# Substitutions in a minibinder against an SCP2 domain-containing protein

Our target is an SCP2 domain-containing protein from Brevibacillus.

Target sequence: MTVQETMAALADKINANPAGLEGLRAVFHFQLKDSGLFQITFSENAVSVVEGGPDEAACILEMSDSNFIKLVRGELNPTMAFMMGKLKVKGDLGLSLKLQSILQKYQ

Starting binder sequence: EEEVEEFKRELESMSDEEFRAFRRYAIRIEPEFLRLVIRAANSGDPEDRPYLGVFIEELKFLLRILEVVERERRRRGLD

Modelled complex:
């Protein structure tokens, strides 16, 4: 699966049953090595994905495309990835851990 | 389990210089995770409170990883 397919599938799962978001309101930027910049916005009851970064993000995640796919699938532990330099976090580290918790709910 | 074993192999492959630099970095991460736990526990902040358990579990995992780092330091004979 591509990054685009992975993002679309995740967004579809969340929007079909958004209770797992637990009211999260946040803007994330994903700076992916090959696919470039994507923005994911959580709006309590929905998620949106757009190419680029039109809004300010409280949390910026930098990683390879393959590690992004693993993260969404629950195959990459973010704490380990952060320790090993496979995941760089700028901004609110707590938001990155909240994101990981949400992704686990939609595996 | 598999992630921890992969981590151990990566530690073992480092030079002593690389290992010491990595250890200094790894030790600095613990206070950041502890701060998140304290923030969630003390504030009653509705945005953090549901994630207290998540933050605690990630801190516990980090502490386990730091134990692996200390075992590797001893194996190398570094003080």
């Amino acid at each position: 699966m591509t990054v685009q397919e992975t993002m679309a599938a995740l967004a579809d799962k969340i929007n079909a049953n958004p209770a797992g978001l637990e009211g999260l309101r946040a803007v994330f930027h994903f700076q992916l090595k090959d696919s470039g910049l994507f923005q994911i916005t959580f709006s309590e009851n929905a998620v949106s994905v757009v190419e680029g970064g039109p809004d300010e993000a409280a949390c910026i995640l930098e990683m390879s495309d393959s590690n992004f796919i693993k993260l969404v699938r629950g195959e990459l532990n973010p704490t380990m990835a952060f320790m090993m330099g496979k995941l760089k976090v700028k901004g609110d580290l707590g938001l990155s851990l909240k994101l990981q918790s949400i992704l686990q709910k939609y595996q | 389990e598999e992630e921890v074993e992969e981590f151990k192999r990566e530690l073992e492959s480092m030079s002593d210089e690389e290992f010491r630099a990595f250890r200094r970095y790894a030790i600095r991460i613990e206070p950041e995770f502890l701060r998140l736990v304290i923030r969630a526990a003390n504030s009653g902040d509705p945005e953090d409170r549901p994630y207290l358990g998540v933050f605690i579990e990630e801190l516990k995992f980090l502490l386990r990883i730091l134990e692996v780092v200390e075992r590797e330091r001893r194996r190398r004979g570094l003080d």

Every structure and every effect on binding here is computed rather than measured.

## I29T/R39D

We begin with I29T/R39D, which ranks worse than the starting design. In the binder's second helix, Thr29 still meets the target's Phe82 and Met83, though it offers them a more polar surface than isoleucine does. The binder's Asp39 loses the salt bridge that arginine makes to the target's Asp92. Either change could be responsible, and the start remains the running best.

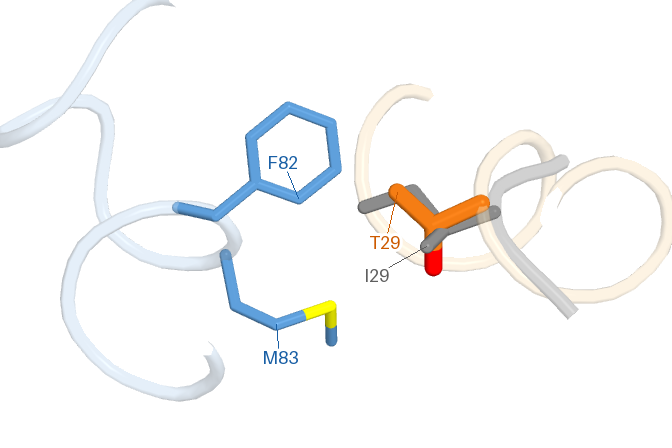
I29T beside the target's Phe82 and Met83, with the old side chain in gray, the new one in orange and target residues in blue. These views use one predicted model apiece and draw its polar contacts as dashes; the discussion ignores those that don't recur across predictions.

## E47S/D48F

The next candidate, E47S/D48F, is predicted to bind much more weakly. These two acidic residues sit in a binder loop, Glu47 pairing with the target's Arg25 and Asp48 with its Lys98. Both salt bridges disappear. Ser47 keeps a backbone hydrogen bond to that lysine, while Phe48 only grazes it. Removing the loop's negative charge is a plausible cause.

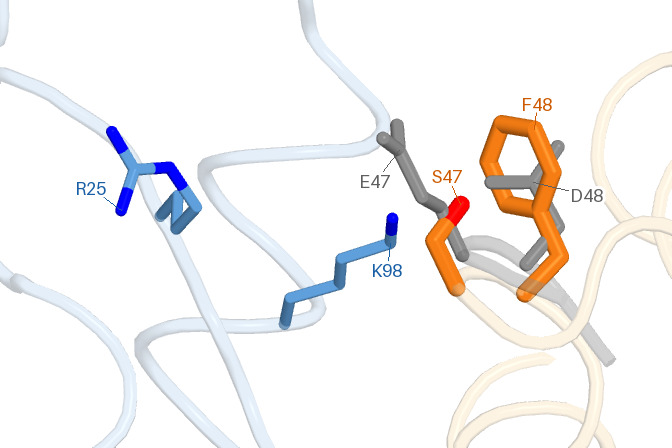
E47S/D48F with the target's Arg25 and Lys98.

## F33I/D48Y

With F33I/D48Y, the design ranks far worse. The binder's Phe33 reaches from the second helix to the target's Thr79, Phe82, Leu93 and Leu97, whereas isoleucine finds no lasting contact. Binder Tyr48 lies against target Lys98 but cannot pair with its charge. Two large setbacks now share the loss of Asp48, although neither isolates it.

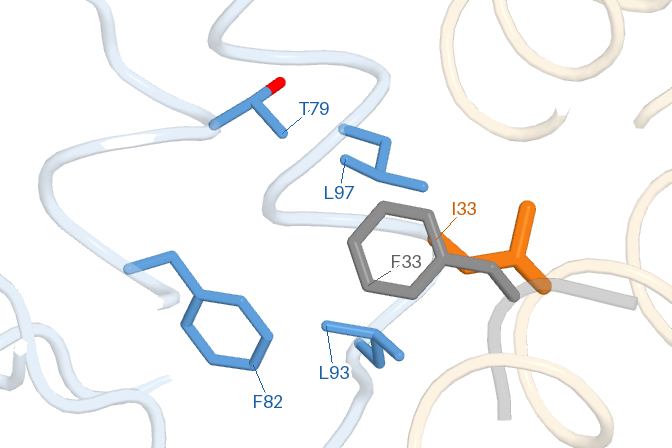
F33I among the target's Thr79, Phe82, Leu93 and Leu97.

## F7L/A26L

F7L/A26L ranks about the same, so we keep the starting design. In the binder's first helix, Leu7 only brushes the target's Met80 and Met84, where phenylalanine rests against both. Binder Leu26 touches target Met83 as alanine does, but binder Phe22 and Ile29 lose that contact. The hydrophobic packing seems to rearrange without net benefit.

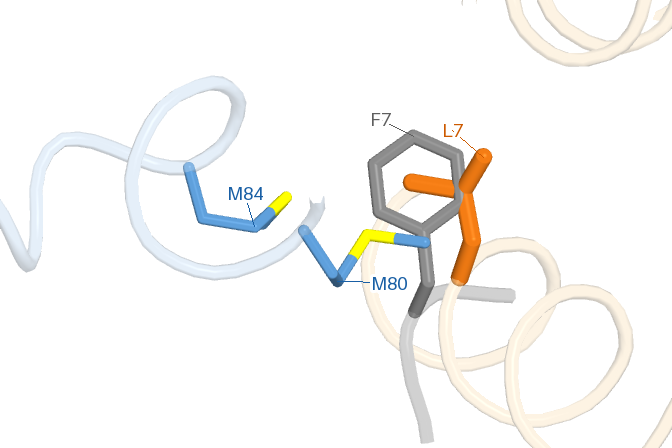
F7L next to the target's Met80 and Met84.

## E10D/E47K

Now take E10D/E47K, which is predicted to weaken binding. Binder position 10 stays against the target's Met84. In the binder loop, Lys47 finds a salt bridge to target Glu44, but gives up the pairing with target Arg25 and the backbone hydrogen bond to target Lys98. A new salt bridge, then, does not guarantee a better design.

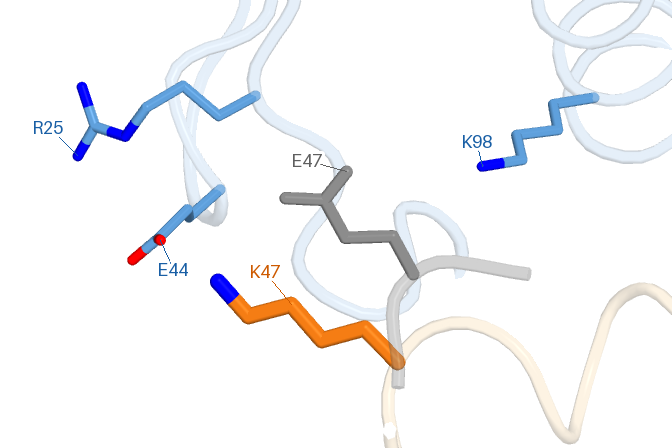
E47K with the target's Arg25, Glu44 and Lys98.

## E3K/R39I

The candidate E3K/R39I is far inferior by the score. Near the start of the binder's first helix, Lys3 still touches the target's Asn77 but lacks glutamate's hydrogen bond to its backbone. Binder Ile39 cannot form arginine's salt bridge to target Asp92. Each substitution removes a polar interaction, and we cannot divide the cost between them.

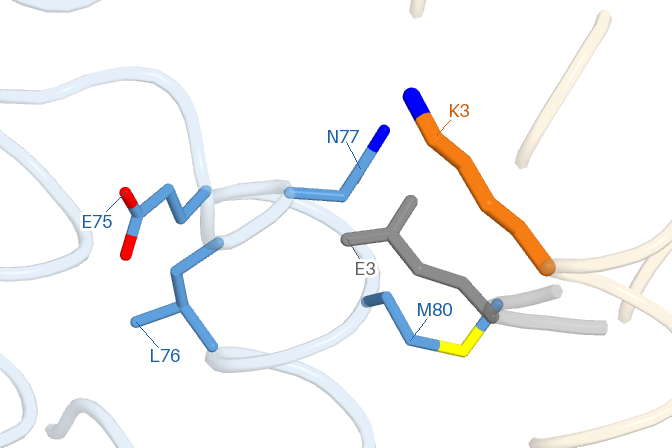
E3K near the target's Glu75, Leu76, Asn77 and Met80.

## E3D/F55L

E3D/F55L ranks far worse. The binder cannot be placed reliably on the target, so we have no new contacts to read. In the running best, binder Glu3 bonds to the backbone of target Asn77, and binder Phe55, in the third helix, covers target Gly94, Leu97 and Lys98. Smaller side chains may fall short of these partners, but that is conjecture.

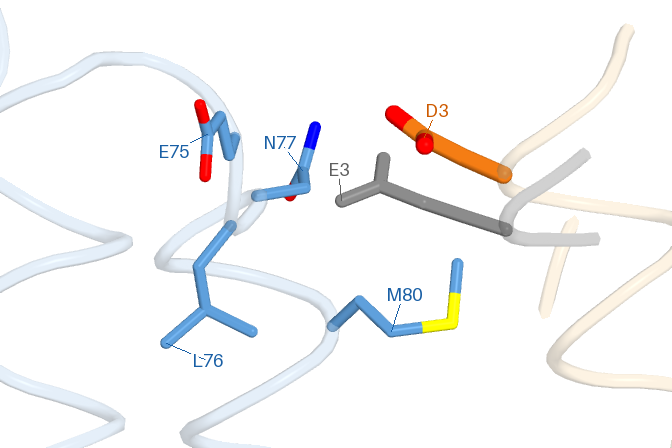
E3D with the target's Glu75, Leu76, Asn77 and Met80.

## Y25F/Y51F

Y25F/Y51F is predicted to strengthen binding and becomes the running best. Each substitution removes a hydroxyl and keeps the ring. Binder Phe25 trades a hydrogen bond to the backbone of target Phe82 for packing against that residue. In the third helix, binder Phe51 keeps the target's Lys98 and Ser101 and adds its Glu22. The plain rings may settle more comfortably, though neither can take the credit alone. Notice also that the salt bridge from binder Arg39 to target Asp92 is gone, so it appears dispensable.

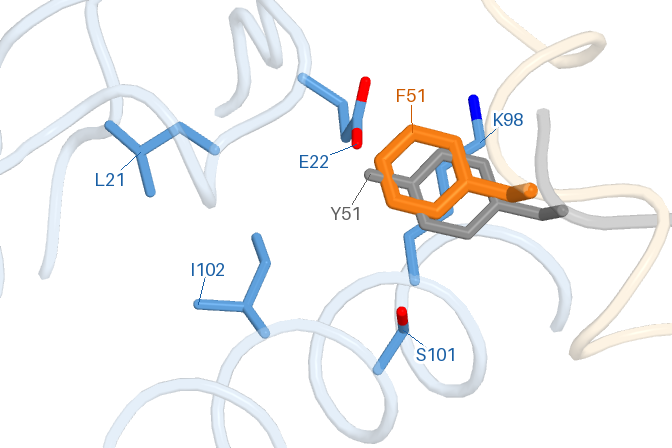
Y51F amid the target's Leu21, Glu22, Lys98, Ser101 and Ile102.

## E47K/F55W

On this new background, E47K/F55W is predicted to impair binding greatly. Binder Lys47 keeps the backbone hydrogen bond to target Lys98, but the salt bridge to target Arg25 goes. Binder Trp55 meets the target's Leu97 and Lys98 just as phenylalanine does, while binder Phe33 and Glu58 lose packing nearby. The larger ring may disturb its neighbors, and the charge reversal may add to the cost.

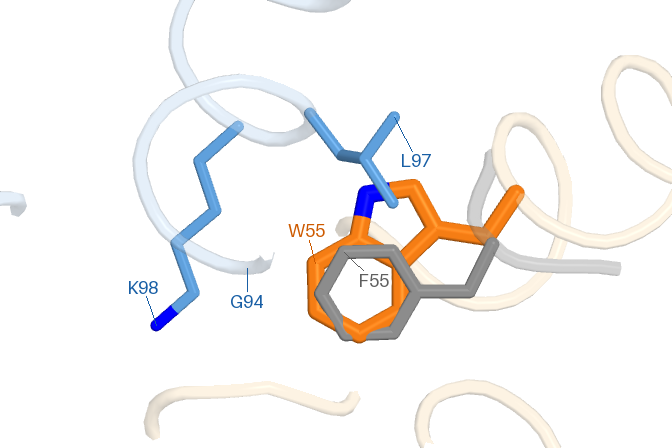
F55W beside the target's Gly94, Leu97 and Lys98.

## P50M/L62A

Next comes P50M/L62A, which ranks worse. Both positions lie in the binder's third helix. Met50 retains proline's contact with the target's Glu22, but Ala62 scarcely reaches target Met83, which leucine covers. Binder Leu66 picks up a contact with that methionine, yet the lost bulk at position 62 remains a likely contributor.

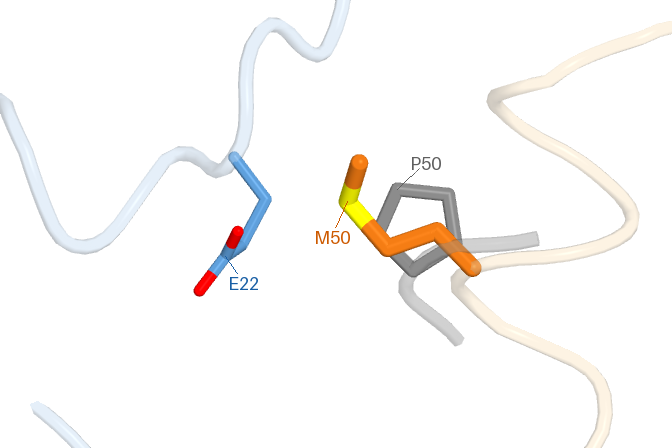
P50M next to the target's Glu22.

## E10M/F33V

E10M/F33V leaves predicted binding essentially unchanged and is not carried forward. Binder Met10 rests on target Met84, as glutamate does. Binder Val33 loses target Thr79 and only skims target Leu93 and Leu97. Either the ring at position 33 matters less than its contacts suggest, or the methionine compensates for it.

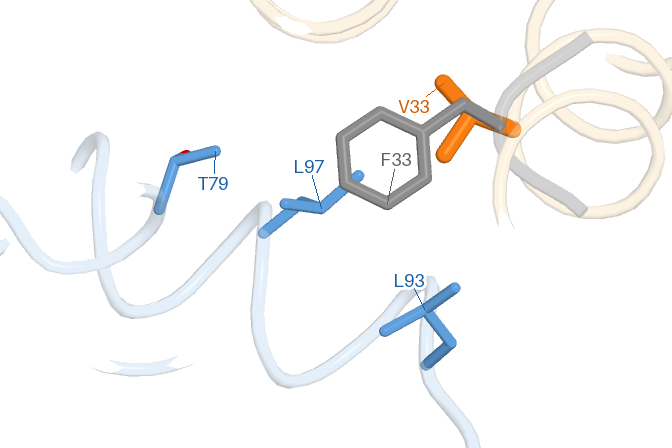
F33V with the target's Thr79, Leu93 and Leu97.

## E10M/L36I

The candidate E10M/L36I is predicted to bind more tightly, and both substitutions enter the running best. Binder Met10 again offers the target's Met84 a nonpolar partner in place of a charged one. In the second helix, binder Ile36 keeps leucine's contacts with target Leu93 and Gly94 and also reaches target Leu97. A closer hydrophobic match at either site could explain the gain.

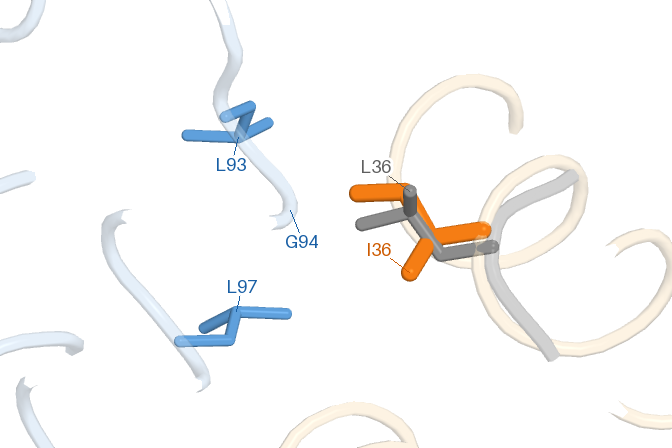
L36I beside the target's Leu93, Gly94 and Leu97.

## F61V/I65L

F61V/I65L is superior by the score, so we carry it forward. In the binder's third helix, the smaller Val61 stays with target Asn77 and Thr79 but releases target Met80. Binder Leu65 meets target Met80 and Met83, as isoleucine does. Meanwhile, binder Glu58 gains a hydrogen bond to target Asn77, and binder Val54 reaches target Gln100. Removing the ring may let this helix sit better, although the two substitutions are not separated.

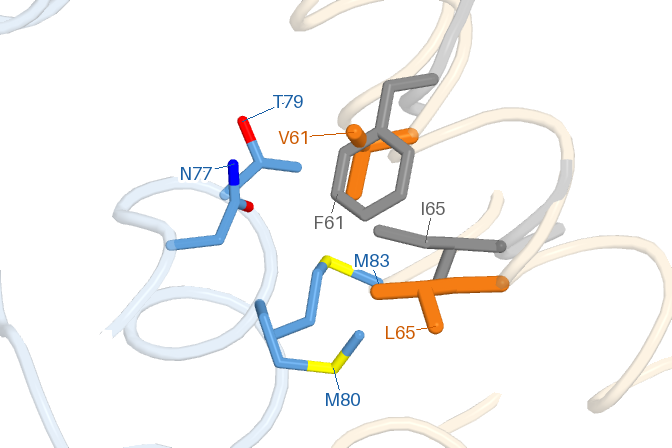
F61V/I65L with the target's Asn77, Thr79, Met80 and Met83.

## F7Y/F22H

With F7Y/F22H, the ranking hardly moves, and the running best stands. Binder Tyr7 preserves phenylalanine's contacts with the target's Met83 and Met84. In the second helix, binder His22 largely withdraws from that same Met83, but binder Phe25 now touches it, perhaps making up the difference.

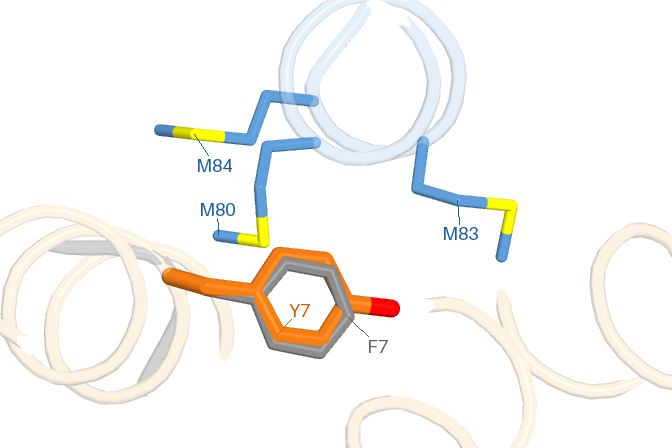
F7Y near the target's Met80, Met83 and Met84.

## F7Y/L62V

F7Y/L62V is predicted to bind more weakly. Binder Tyr7 again keeps both methionine contacts. Binder Val62 still reaches target Met83 but loses target Thr79, and binder Glu58 exchanges its hydrogen bond to target Asn77 for one to target Gln100. Since tyrosine is tolerated in the previous pairing, suspicion falls on shortening Leu62, which fits the L62A candidate too.

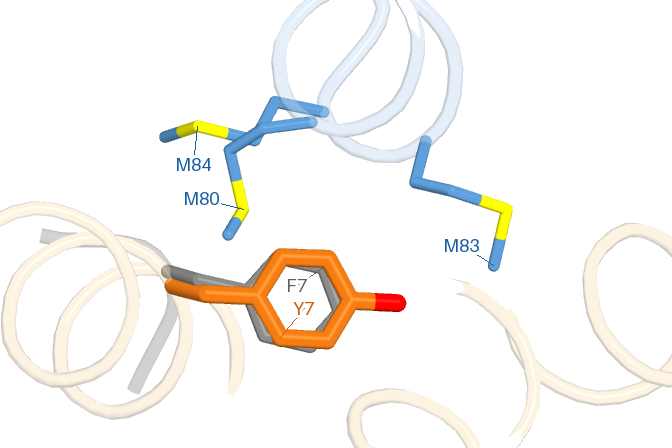
F7Y alongside the target's Met80, Met83 and Met84.

## E47S/D79S

E47S/D79S ranks about level with the running best and is not kept. Position 79, at the binder's end, has no persistent target contact either way. By now binder Glu47 makes only a backbone hydrogen bond to target Lys98, and serine leaves a faint touch. This tolerance points toward D48F as the larger problem in E47S/D48F, though the background has changed.

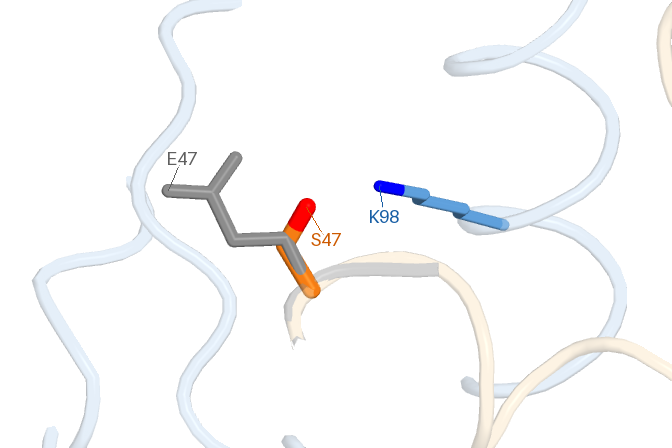
E47S beside the target's Lys98.

## E32I/E58D

We turn to E32I/E58D, which is inferior by the score. Binder position 32 hardly meets target Leu93 with either side chain. Binder Glu58 hydrogen bonds to the target's Asn77 and Thr79 and leans on its Pro78 and Leu97. Aspartate, one carbon shorter, loses Asn77 and Pro78 while gaining a bond to target Gln100. Glutamate's reach seems to suit this site better.

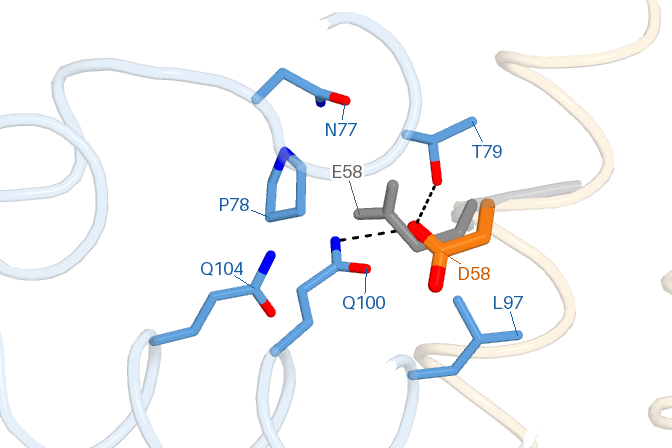
E58D among the target's Asn77, Pro78, Thr79, Leu97, Gln100 and Gln104.

## M10V/P50V

M10V/P50V is predicted to impair binding. Binder Val10 no longer holds methionine's contact with target Met84, suggesting that length matters there. Binder Val50 still meets target Glu22, but the nearby backbone hydrogen bond from binder Glu47 to target Lys98 disappears. That also happens in the P50M candidate, so proline may help position the adjoining loop.

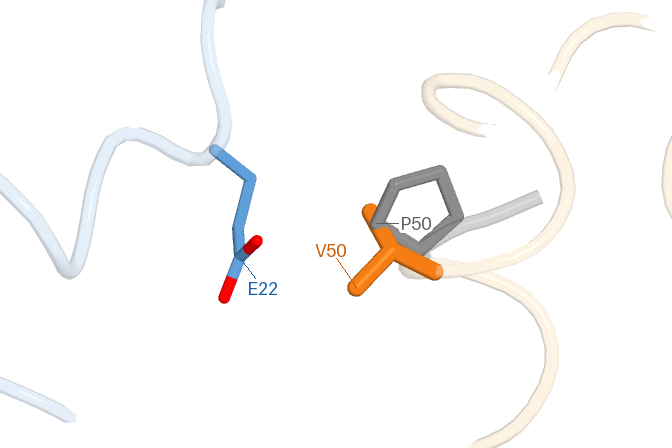
P50V next to the target's Glu22.

## Y25F/Y51F/E10M/L36I/F61V/I65L

The overall best design combines Y25F/Y51F, E10M/L36I and F61V/I65L. It ranks far better than the start, and its interface is predicted with confidence.

Final binder sequence: EEEVEEFKRMLESMSDEEFRAFRRFAIRIEPEFLRIVIRAANSGDPEDRPFLGVFIEELKVLLRLLEVVERERRRRGLD

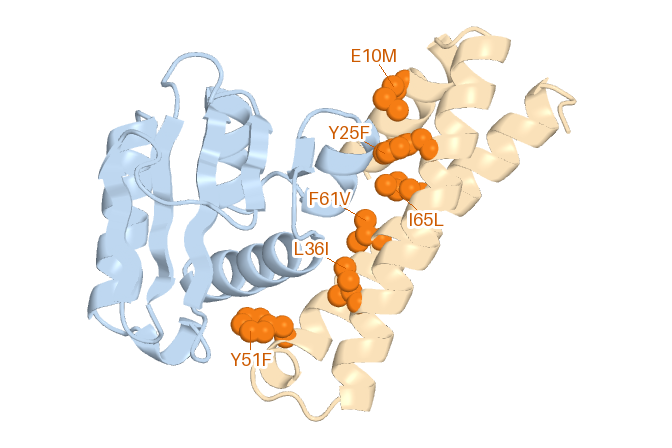
The whole final complex, with the target in pale blue, the binder in pale orange and the side chains that differ from the start as orange spheres.

So what does this target want? The predictions favor nonpolar cover for two hydrophobic patches. The target's Met80, Phe82, Met83 and Met84 are met by the binder's Phe7, Met10, Phe22, Phe25, Ile29, Leu62 and Leu65. The target's Leu93, Gly94 and Leu97 are met by the binder's Phe33, Ile36 and Phe55. Fit appears to count for more than size: the favored combination has a long side chain at binder position 10, phenylalanine at 25, 51 and 55, a small valine at 61 and a full leucine at 62.

Around those patches, the predictions favor well-placed acidic side chains. Binder Asp48 pairs with target Lys98, binder Glu58 reaches target Asn77 and Thr79, and binder Glu3 bonds to the backbone of that asparagine.

Because the substitutions come in pairs, what to avoid is an inference. On the binder, the predictions disfavor an aromatic in place of Asp48, lysine at 47, leucine or tryptophan at 55, replacing Glu3 or Pro50, and shortening Glu58 or Leu62. Both candidates that replace Arg39 also rank worse, even though the best design does without its salt bridge.